Side-chain replacements in a minibinder against Treponema MntR

Target, the transcriptional regulator MntR from an unclassified Treponema (possibly one domain of it): MTQSLEDYLEVIGNLKNTNNNPRVKDIAAILKVSKPSVHTALHQLENKGMITHEHYGAITITKEGFKRYSDIKHRHDTLKQYLLQVLSVSAENAEKDACEMEHKMSDETFSKFEAKLAEHISSI

Starting binder, 69 residues: NEEDENLTLEEAFRRFVEARDRFIDFADYYKLQKEEGKSEEEIKKLRKELKKVKDNYKEAYKRYKKAKQ

Predicted structure:
């Protein structure tokens, strides 16, 4: 799955997590992209089996889509907390940099970040 | 079936995120109380609670990893 499709899936999952049905306009506003771009991404996510798009407009995340969303979200949150807690990066840059890092990191490298974060928190 | 399994994973992930966030927040609070020079009795109470919160986070993480498999 492409990096941009991962960003769309993350936004969809975050909206569902706040008990909101994702709407094209909300996704477009969050990602700062056009509504046609959102429609194209939704079609691609559906073709990959990550979401279903009901004929009344509701977006549902499939089991496989949620597995992928939870991986992305966990990586984002872990990297952001590492930058905040271990490196004392500002909140703004921690969010920005975590968003960039989460897509291109090997499982081995991420596991090392996660372990170091847990070690740091536990040293209190 | 697939919808039932997705709901189970979703709940495990929600619990994991909540437990992790509480652990991080409480660890920060505990550190600040130590730096402010709270009494030994207060610190012991906070450390017991921190241990509970940490253990809860570890259990929620195990459940999430299992549900994702």
């Amino acid at each position: 799955m492409t990096q941009s499709l991962e960003d769309y899936l993350e936004v969809i999952g975050n909206l569902k997590n706040t008990n909101n049905n994702p709407r094209v306009k909300d996704i477009a506003a969050i990602l700062k992209v056009s509504k046609p771009s959102v429609h194209t991404a939704l079609h691609q996510l559906e073709n990959k089996g990550m979401i279903t798009h009901e004929h009344y407009g509701a977006i549902t995340i499939t089991k496989e889509g949620f597995k992928r969303y939870s991986d992305i979200k966990h990586r984002h949150d872990t990297l952001k907390q590492y930058l905040l807690q271990v490196l004392s990066v500002s909140a703004e840059n921690a969010e920005k940099d975590a968003c960039e890092m989460e897509h291109k990191m090997s499982d081995e490298t991420f596991s090392k970040f996660e372990a170091k974060l847990a070690e740091h928190i536990s040293s209190i | 079936n697939e919808e039932d399994e997705n709901l189970t994973l979703e709940e495990a992930f929600r619990r994991f995120v909540e437990a992790r966030d509480r652990f991080i927040d409480f660890a920060d609070y505990y550190k600040l109380q130590k730096e402010e020079g709270k009494s030994e009795e207060e610190i012991k109470k906070l450390r017991k609670e921190l241990k509970k919160v940490k253990d809860n986070y570890k259990e929620a993480y195990k459940r999430y990893k299992k549900a994702k498999q």

The site was mostly helical. The binder's two helices met one stretch of the target from Lys63 to Gln81, including the aromatic Phe66 and acidic Asp77, and another from Glu114 to Ile124. Every structure and binding verdict here came from computation, not measurement.

Each trial was compared with the reference, the best design up to that point, and replacements were carried forward only when predicted binding improved.

Trial 1. The binder received valine in place of Tyr61, a second-helix residue that lay against the target's Glu114 and hydrogen-bonded to it. Interaction with the target was predicted to be disfavoured. Valine made no lasting contact, probably because it is short and has no polar group to offer a carboxylate.

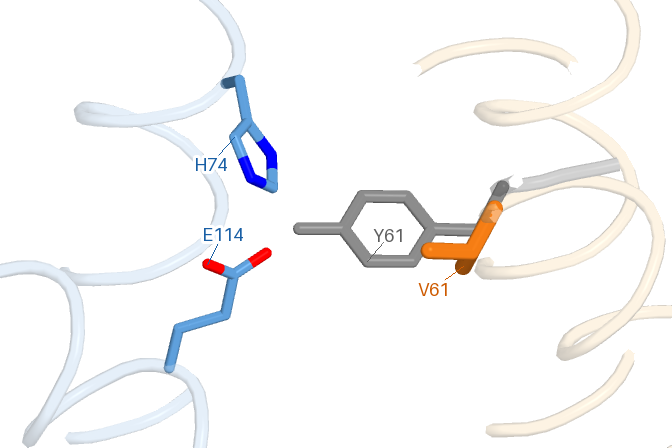
Valine (orange) in place of Tyr61 (gray), with target His74 and Glu114 in blue. These views use one predicted model apiece and draw its polar contacts as dashes; a bond that most other predictions lack is treated as absent in the text.

Trial 2. Proline went in place of Glu5, methionine in place of Phe13 and phenylalanine in place of Lys68. Glu5 had formed a salt bridge with target Lys63, Phe13 had covered target Phe66, Ser70 and Lys73, and Lys68 had touched target Lys67 and paired with Asp71. Against the reference, predicted binding was far worse. The binder could not be placed reliably, leaving the cause open. Lost salt bridges, a lost ring at position 13 and a proline in the first helix were all plausible contributors.

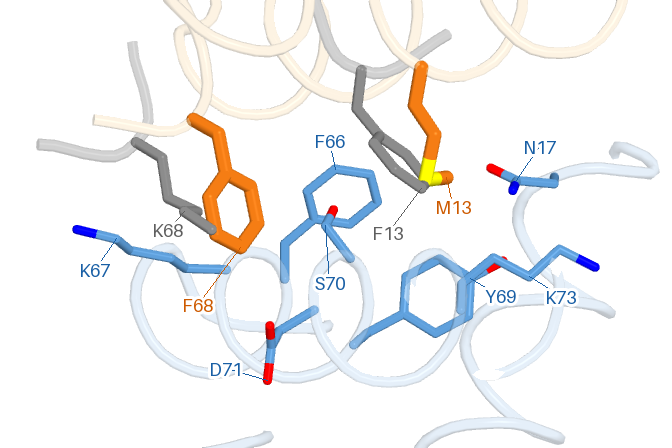
Methionine in place of Phe13 and phenylalanine in place of Lys68, with target Phe66, Lys67, Ser70, Asp71 and Lys73.

Trial 3. Tryptophan was put in place of Tyr64, which reached from the second helix to rest on target Ser70 and hydrogen-bond to it. Modelled binding improved, and this design became the reference. Trp64 kept those interactions and also met target His74, suggesting that the larger ring covered more surface while still supplying a hydrogen-bond donor.

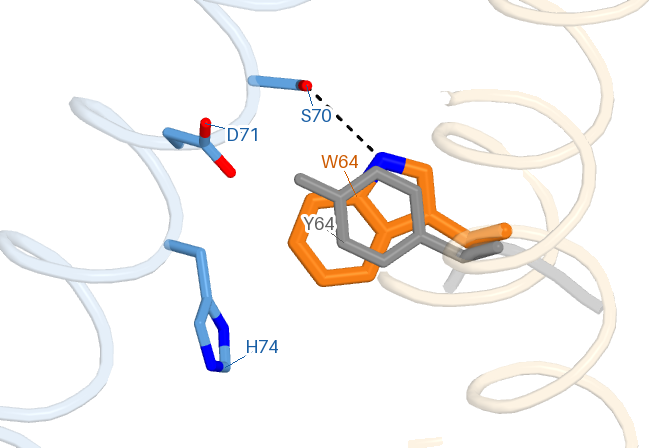
Tryptophan in place of Tyr64, with target Ser70, Asp71 and His74.

Trial 4. Glycine stood in place of Leu9, a first-helix residue nestled against target Phe66 and Lys67. The prediction was that this would compromise binding. Gly9 only grazed Phe66. Lost hydrophobic packing was the likely cost, and glycine's flexibility may also have loosened the helix.

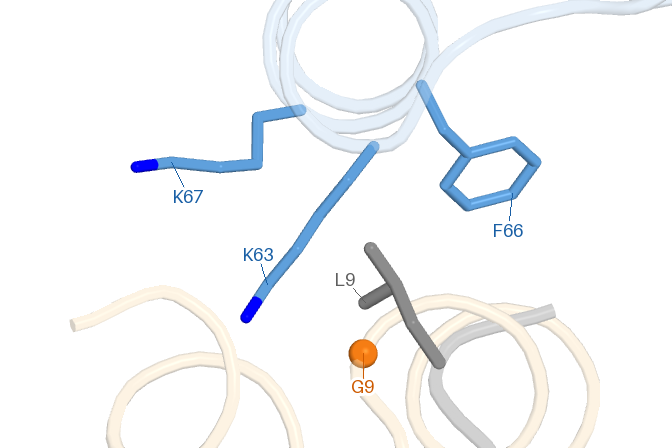
Glycine in place of Leu9, with target Lys63, Phe66 and Lys67.

Trial 5. The binder took lysine in place of Arg47, a second-helix residue with no stable contact to the target. Engagement was expected to be preserved. Lys47 also stayed clear of the target, so exchanging one positive side chain for another presumably changed little.

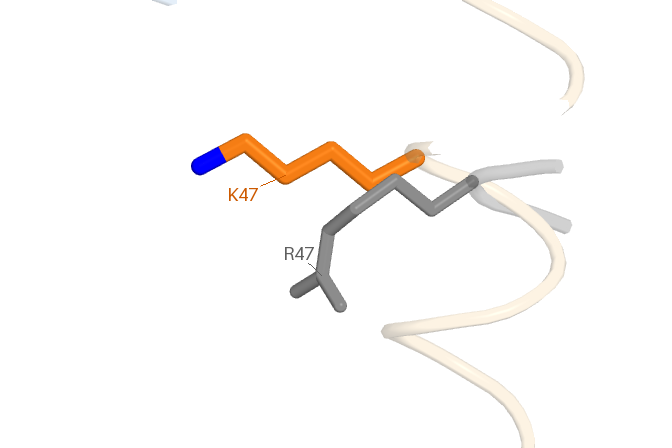
Lysine in place of Arg47, with no target residue near enough to show.

Trial 6. The first helix received isoleucine in place of Phe13, glutamine in place of Arg14 and leucine in place of Ala27. Phe13 had rested on target Phe66, Ser70 and Lys73, Arg14 had no regular partner, and Ala27 had brushed target Ile121 and Ile124. The computed result was a large loss in binding. No dependable arrangement of the complex emerged. As in trial 2, Phe13 had been removed, which made it a suspect, although neither trial isolated it.

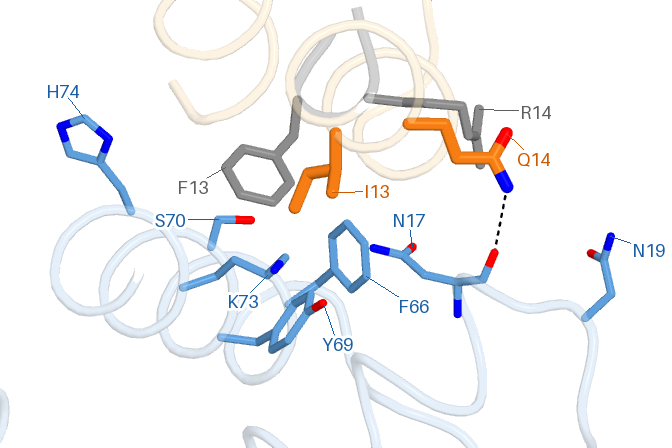
Isoleucine in place of Phe13 and glutamine in place of Arg14, with target Phe66, Tyr69, Ser70 and Lys73.

Trial 7. Tyrosine was tried in place of Ala27, whose methyl group only just reached target Ile121 and Ile124. The predicted interaction was essentially unaffected, so alanine stayed. The ring did settle against both isoleucines, a reminder that added contact need not bring a gain.

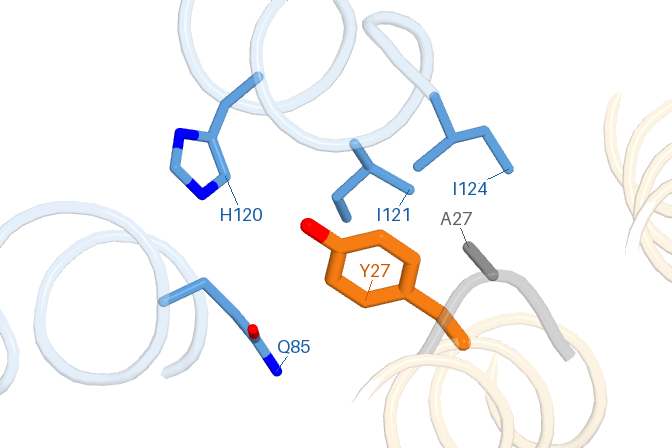
Tyrosine in place of Ala27, with target Gln85, His120, Ile121 and Ile124.

Trial 8. Arginine went in place of Tyr61, the hydrogen-bond partner of target Glu114. In computed binding, variant and reference were equivalent. Arg61 lay along Glu114 and formed a salt bridge with it. Taken with trial 1, this suggested that the position needed reach and a polar tip more than an aromatic ring.

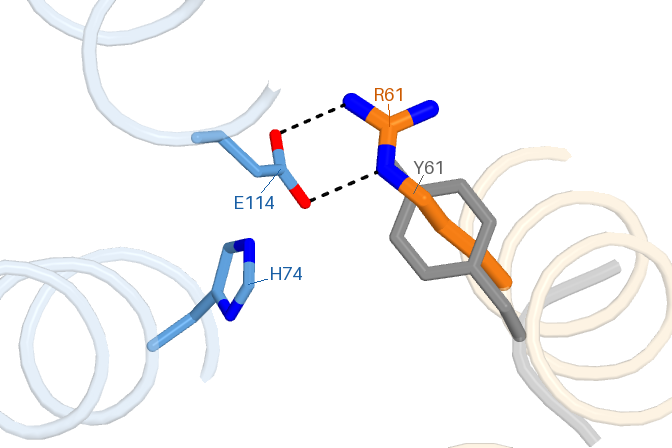
Arginine in place of Tyr61, with target His74 and Glu114.

Trial 9. Valine was put in place of Leu9, which sat against target Phe66 and Lys67. Predicted binding remained comparable. Val9 held the same contacts, so a smaller hydrophobic side chain apparently sufficed where glycine had not.

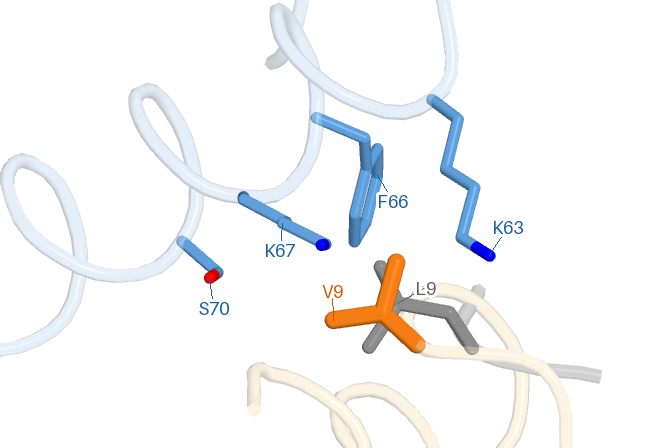
Valine in place of Leu9, with target Lys63, Phe66, Lys67 and Ser70.

Trial 10. Asparagine stood in place of Glu2, which hydrogen-bonded to the backbone of target Lys63 from the start of the first helix. The model indicated that binding would be largely untouched. Asn2 made no persistent contact, implying that the lost bond had contributed little.

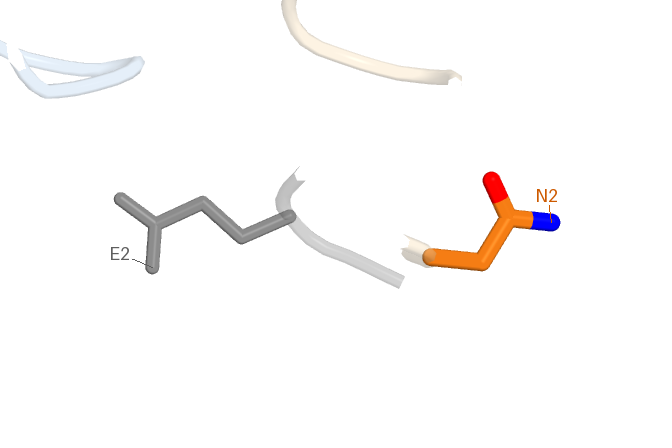
Asparagine in place of Glu2, with the earlier binder overlaid on the new pose and no target residue within range.

Trial 11. The binder took threonine in place of Glu2, again removing the side chain bonded to the backbone of target Lys63. Engagement was predicted to be maintained. Thr2 found no stable partner either. Chain ends often fray and stay solvated, which could explain this tolerance.

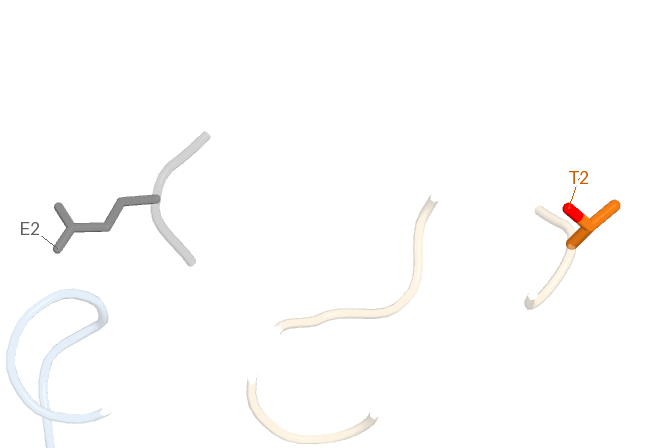
Threonine in place of Glu2, with the earlier binder overlaid on the new pose and no target residue close enough to draw.

Trial 12. Leucine went in place of Asn6, phenylalanine in place of Lys31 and tyrosine in place of Lys68. Asn6 had touched target Lys63 and hydrogen-bonded to the backbone there and at Ile61. Lys31 had leaned on target Ile124, while Lys68 had a salt bridge to target Asp71 and a backbone hydrogen bond with Lys67. The result was a gain in predicted binding, and all three entered the reference. Leu6 lay against target Thr62, Lys63 and Phe66, and Phe31 against Ile124. Tyr68 kept the backbone bond, rested on Lys67 and Asp71, and hydrogen-bonded to the latter. Binder Glu10 also gained a salt bridge to target Lys16. Greater nonpolar coverage may have helped, but no single replacement could be credited.

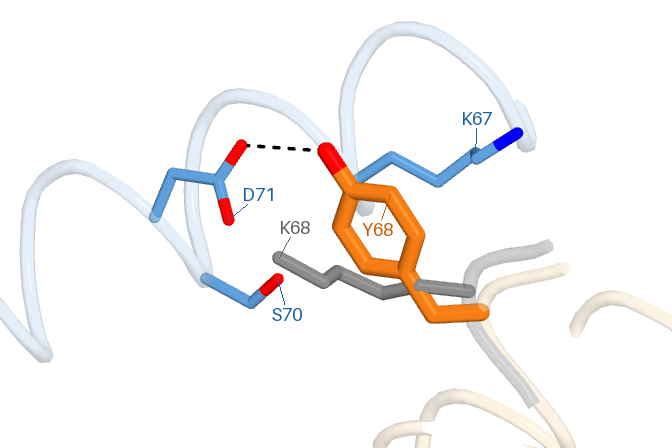
Tyrosine in place of Lys68, with target Lys67, Ser70 and Asp71.

Trial 13. Asparagine was tried in place of Phe13, whose ring now sat among target Phe66, Tyr69, Ser70 and Lys73. The modelled interaction was strongly disfavoured. Asn13 retained only Phe66. Binder Tyr68 lost its hydrogen bonds while gaining contact with target Ser70, and binder Lys54 picked up a bond to the backbone of target Ile124. A small polar amide probably could not fill the partly aromatic patch that the ring had covered.

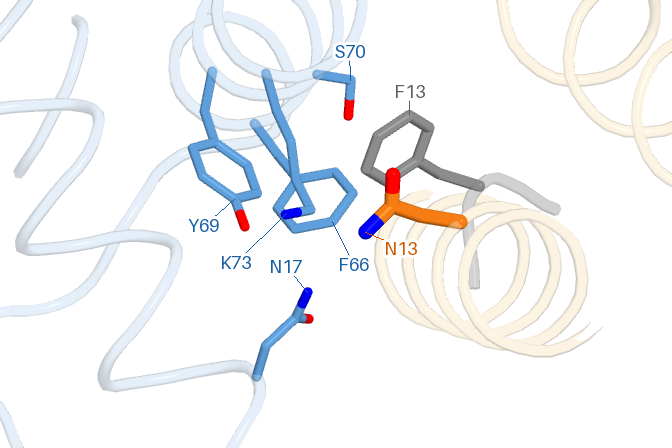
Asparagine in place of Phe13, with target Phe66, Tyr69, Ser70 and Lys73.

Trial 14. Tryptophan was put in place of Phe23, a first-helix residue resting on target Ile121. Predicted binding was better than that of the reference, and Trp23 was carried forward. It kept Ile121 and extended to target Ala118, about a helical turn away, so the broader ring likely buried more of this nonpolar face.

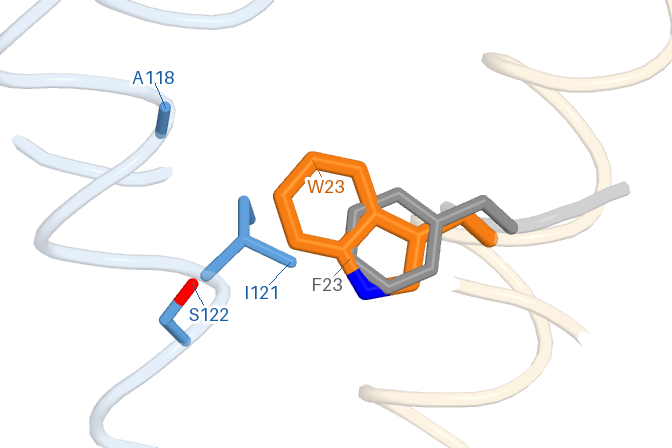
Tryptophan in place of Phe23, with target Ala118, Ile121 and Ser122.

Trial 15. The second helix received aspartate in place of Lys54, which hydrogen-bonded to target Ser122. Computed binding deteriorated. Asp54 had no lasting contact, and binder Tyr61 lost its bond to target Glu114, although Trp64 regained one to target Ser70. Aspartate was probably too short to reach Ser122, and the reversed charge may also have mattered.

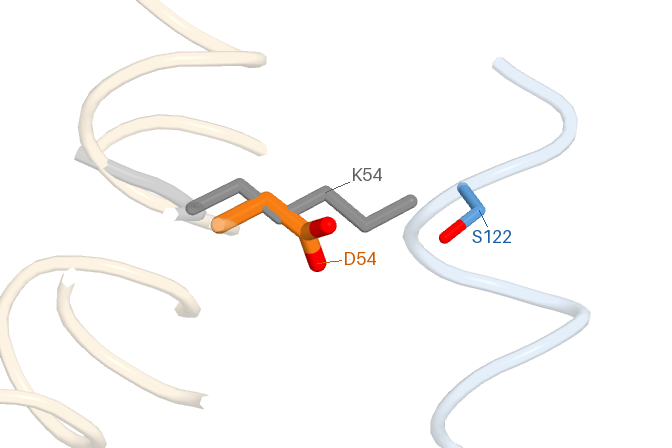
Aspartate in place of Lys54, with target Ser122.

Trial 16. Methionine stood in place of Ala27, still in glancing contact with target Ile121 and Ile124. The prediction was that binding would be compromised. Met27 packed against both isoleucines, while binder Tyr61 lost its hydrogen bond to target Glu114. Since the bulkier tyrosine had been tolerated here, the local contacts did not explain the decline.

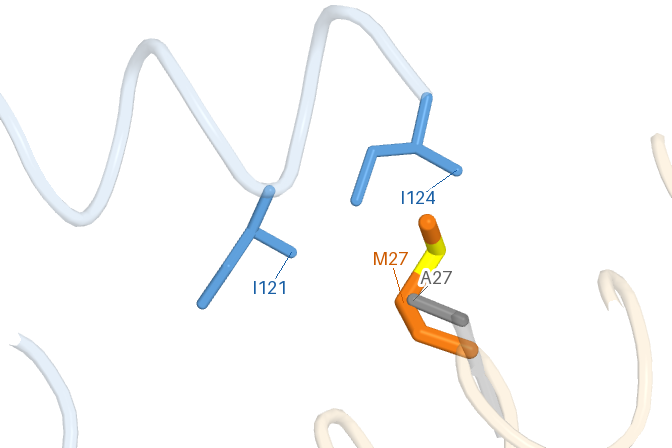
Methionine in place of Ala27, with target Ile121 and Ile124.

Trial 17. The binder took aspartate in place of Glu5, isoleucine in place of Leu9 and leucine in place of Arg20, all in the first helix. Glu5 and Arg20 had formed salt bridges with target Lys63 and Asp77 respectively, and Leu9 had touched target Phe66 and Lys67. Engagement was expected to be severely impaired. Asp5 and Ile9 kept their predecessors' contacts, but Leu20 lost hold of the target. Binder Phe13 also left target Tyr69, while Trp23 reached target Ser122. The broken bridge to Asp77 was the likeliest cause, though it was not tested alone.

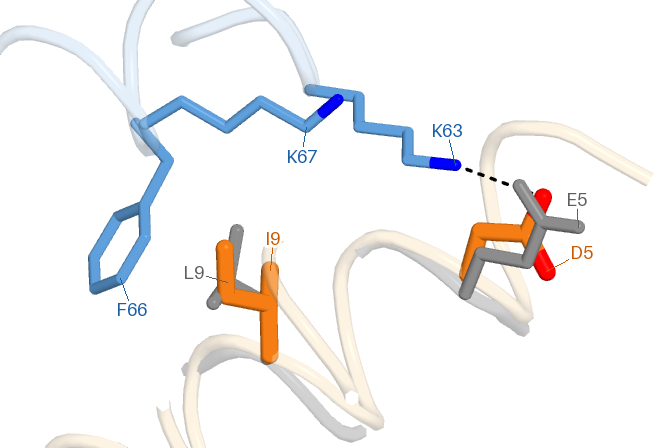
Isoleucine in place of Leu9 and aspartate in place of Glu5, with target Lys63, Phe66 and Lys67.

Trial 18. Serine went in place of Val17, tyrosine in place of Ala27 and asparagine in place of Asp28. Along the first helix, Val17 had no stable target partner, Ala27 had skimmed target Ile121 and Ile124, and Asp28 had hydrogen-bonded to target Gln85. The result for predicted binding was parity with the reference. Ser17 grazed target Asn17 and Asn28 made no regular contact. Tyr27 lay on Gln85 and Ile124, hydrogen-bonding to target His120 and the Gln85 backbone. Binder Tyr61 again lost its bond to Glu114, so gains and losses may have cancelled.

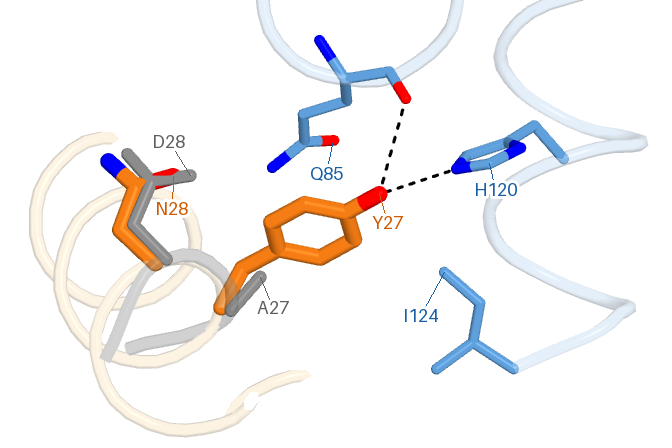
Tyrosine in place of Ala27 and asparagine in place of Asp28, with target Gln85, His120 and Ile124 and the earlier binder overlaid on the new pose.

The best design was the reference set in trial 14, carrying Leu6, Trp23, Phe31, Trp64 and Tyr68. Its interface was modelled with confidence, and its predicted binding was far better than that of the starting binder.

Final binder: NEEDELLTLEEAFRRFVEARDRWIDFADYYFLQKEEGKSEEEIKKLRKELKKVKDNYKEAYKRWKKAYQ

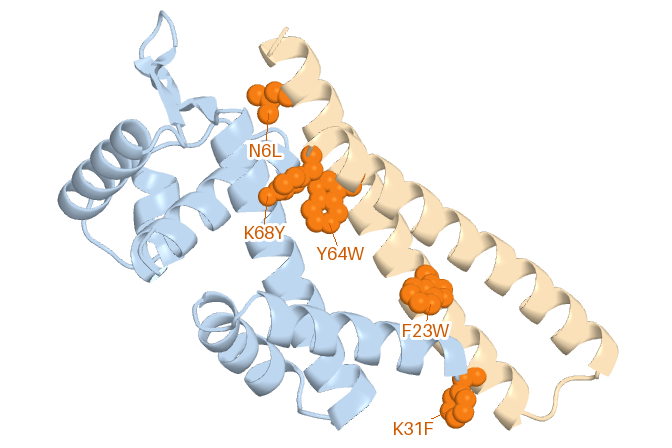
The whole final complex, with the target pale blue, the binder pale orange and side chains that differ from the start as orange spheres.

Against this target, the predictions favoured large aromatic side chains at established contacts: phenylalanine at binder position 13 for the patch around target Phe66 and Tyr69, tryptophan at 23 for Ala118 and Ile121, and tryptophan at 64 for Ser70 and His74. Binder Leu6, Phe31 and Tyr68 were favoured as a group, and position 9 needed a hydrophobic residue such as leucine or valine. Polar target residues were best met by long side chains: tyrosine or arginine at 61 for Glu114, lysine at 54 for Ser122 and, less certainly, arginine at 20 for Asp77.

Binder positions 2 and 47 tolerated the replacements tried, and enlarging Ala27 brought no predicted gain. The predictions argued against glycine at 9, methionine at 27, aspartate at 54 and valine at 61. They argued most consistently against giving up Phe13, since every design lacking it fell far behind its reference.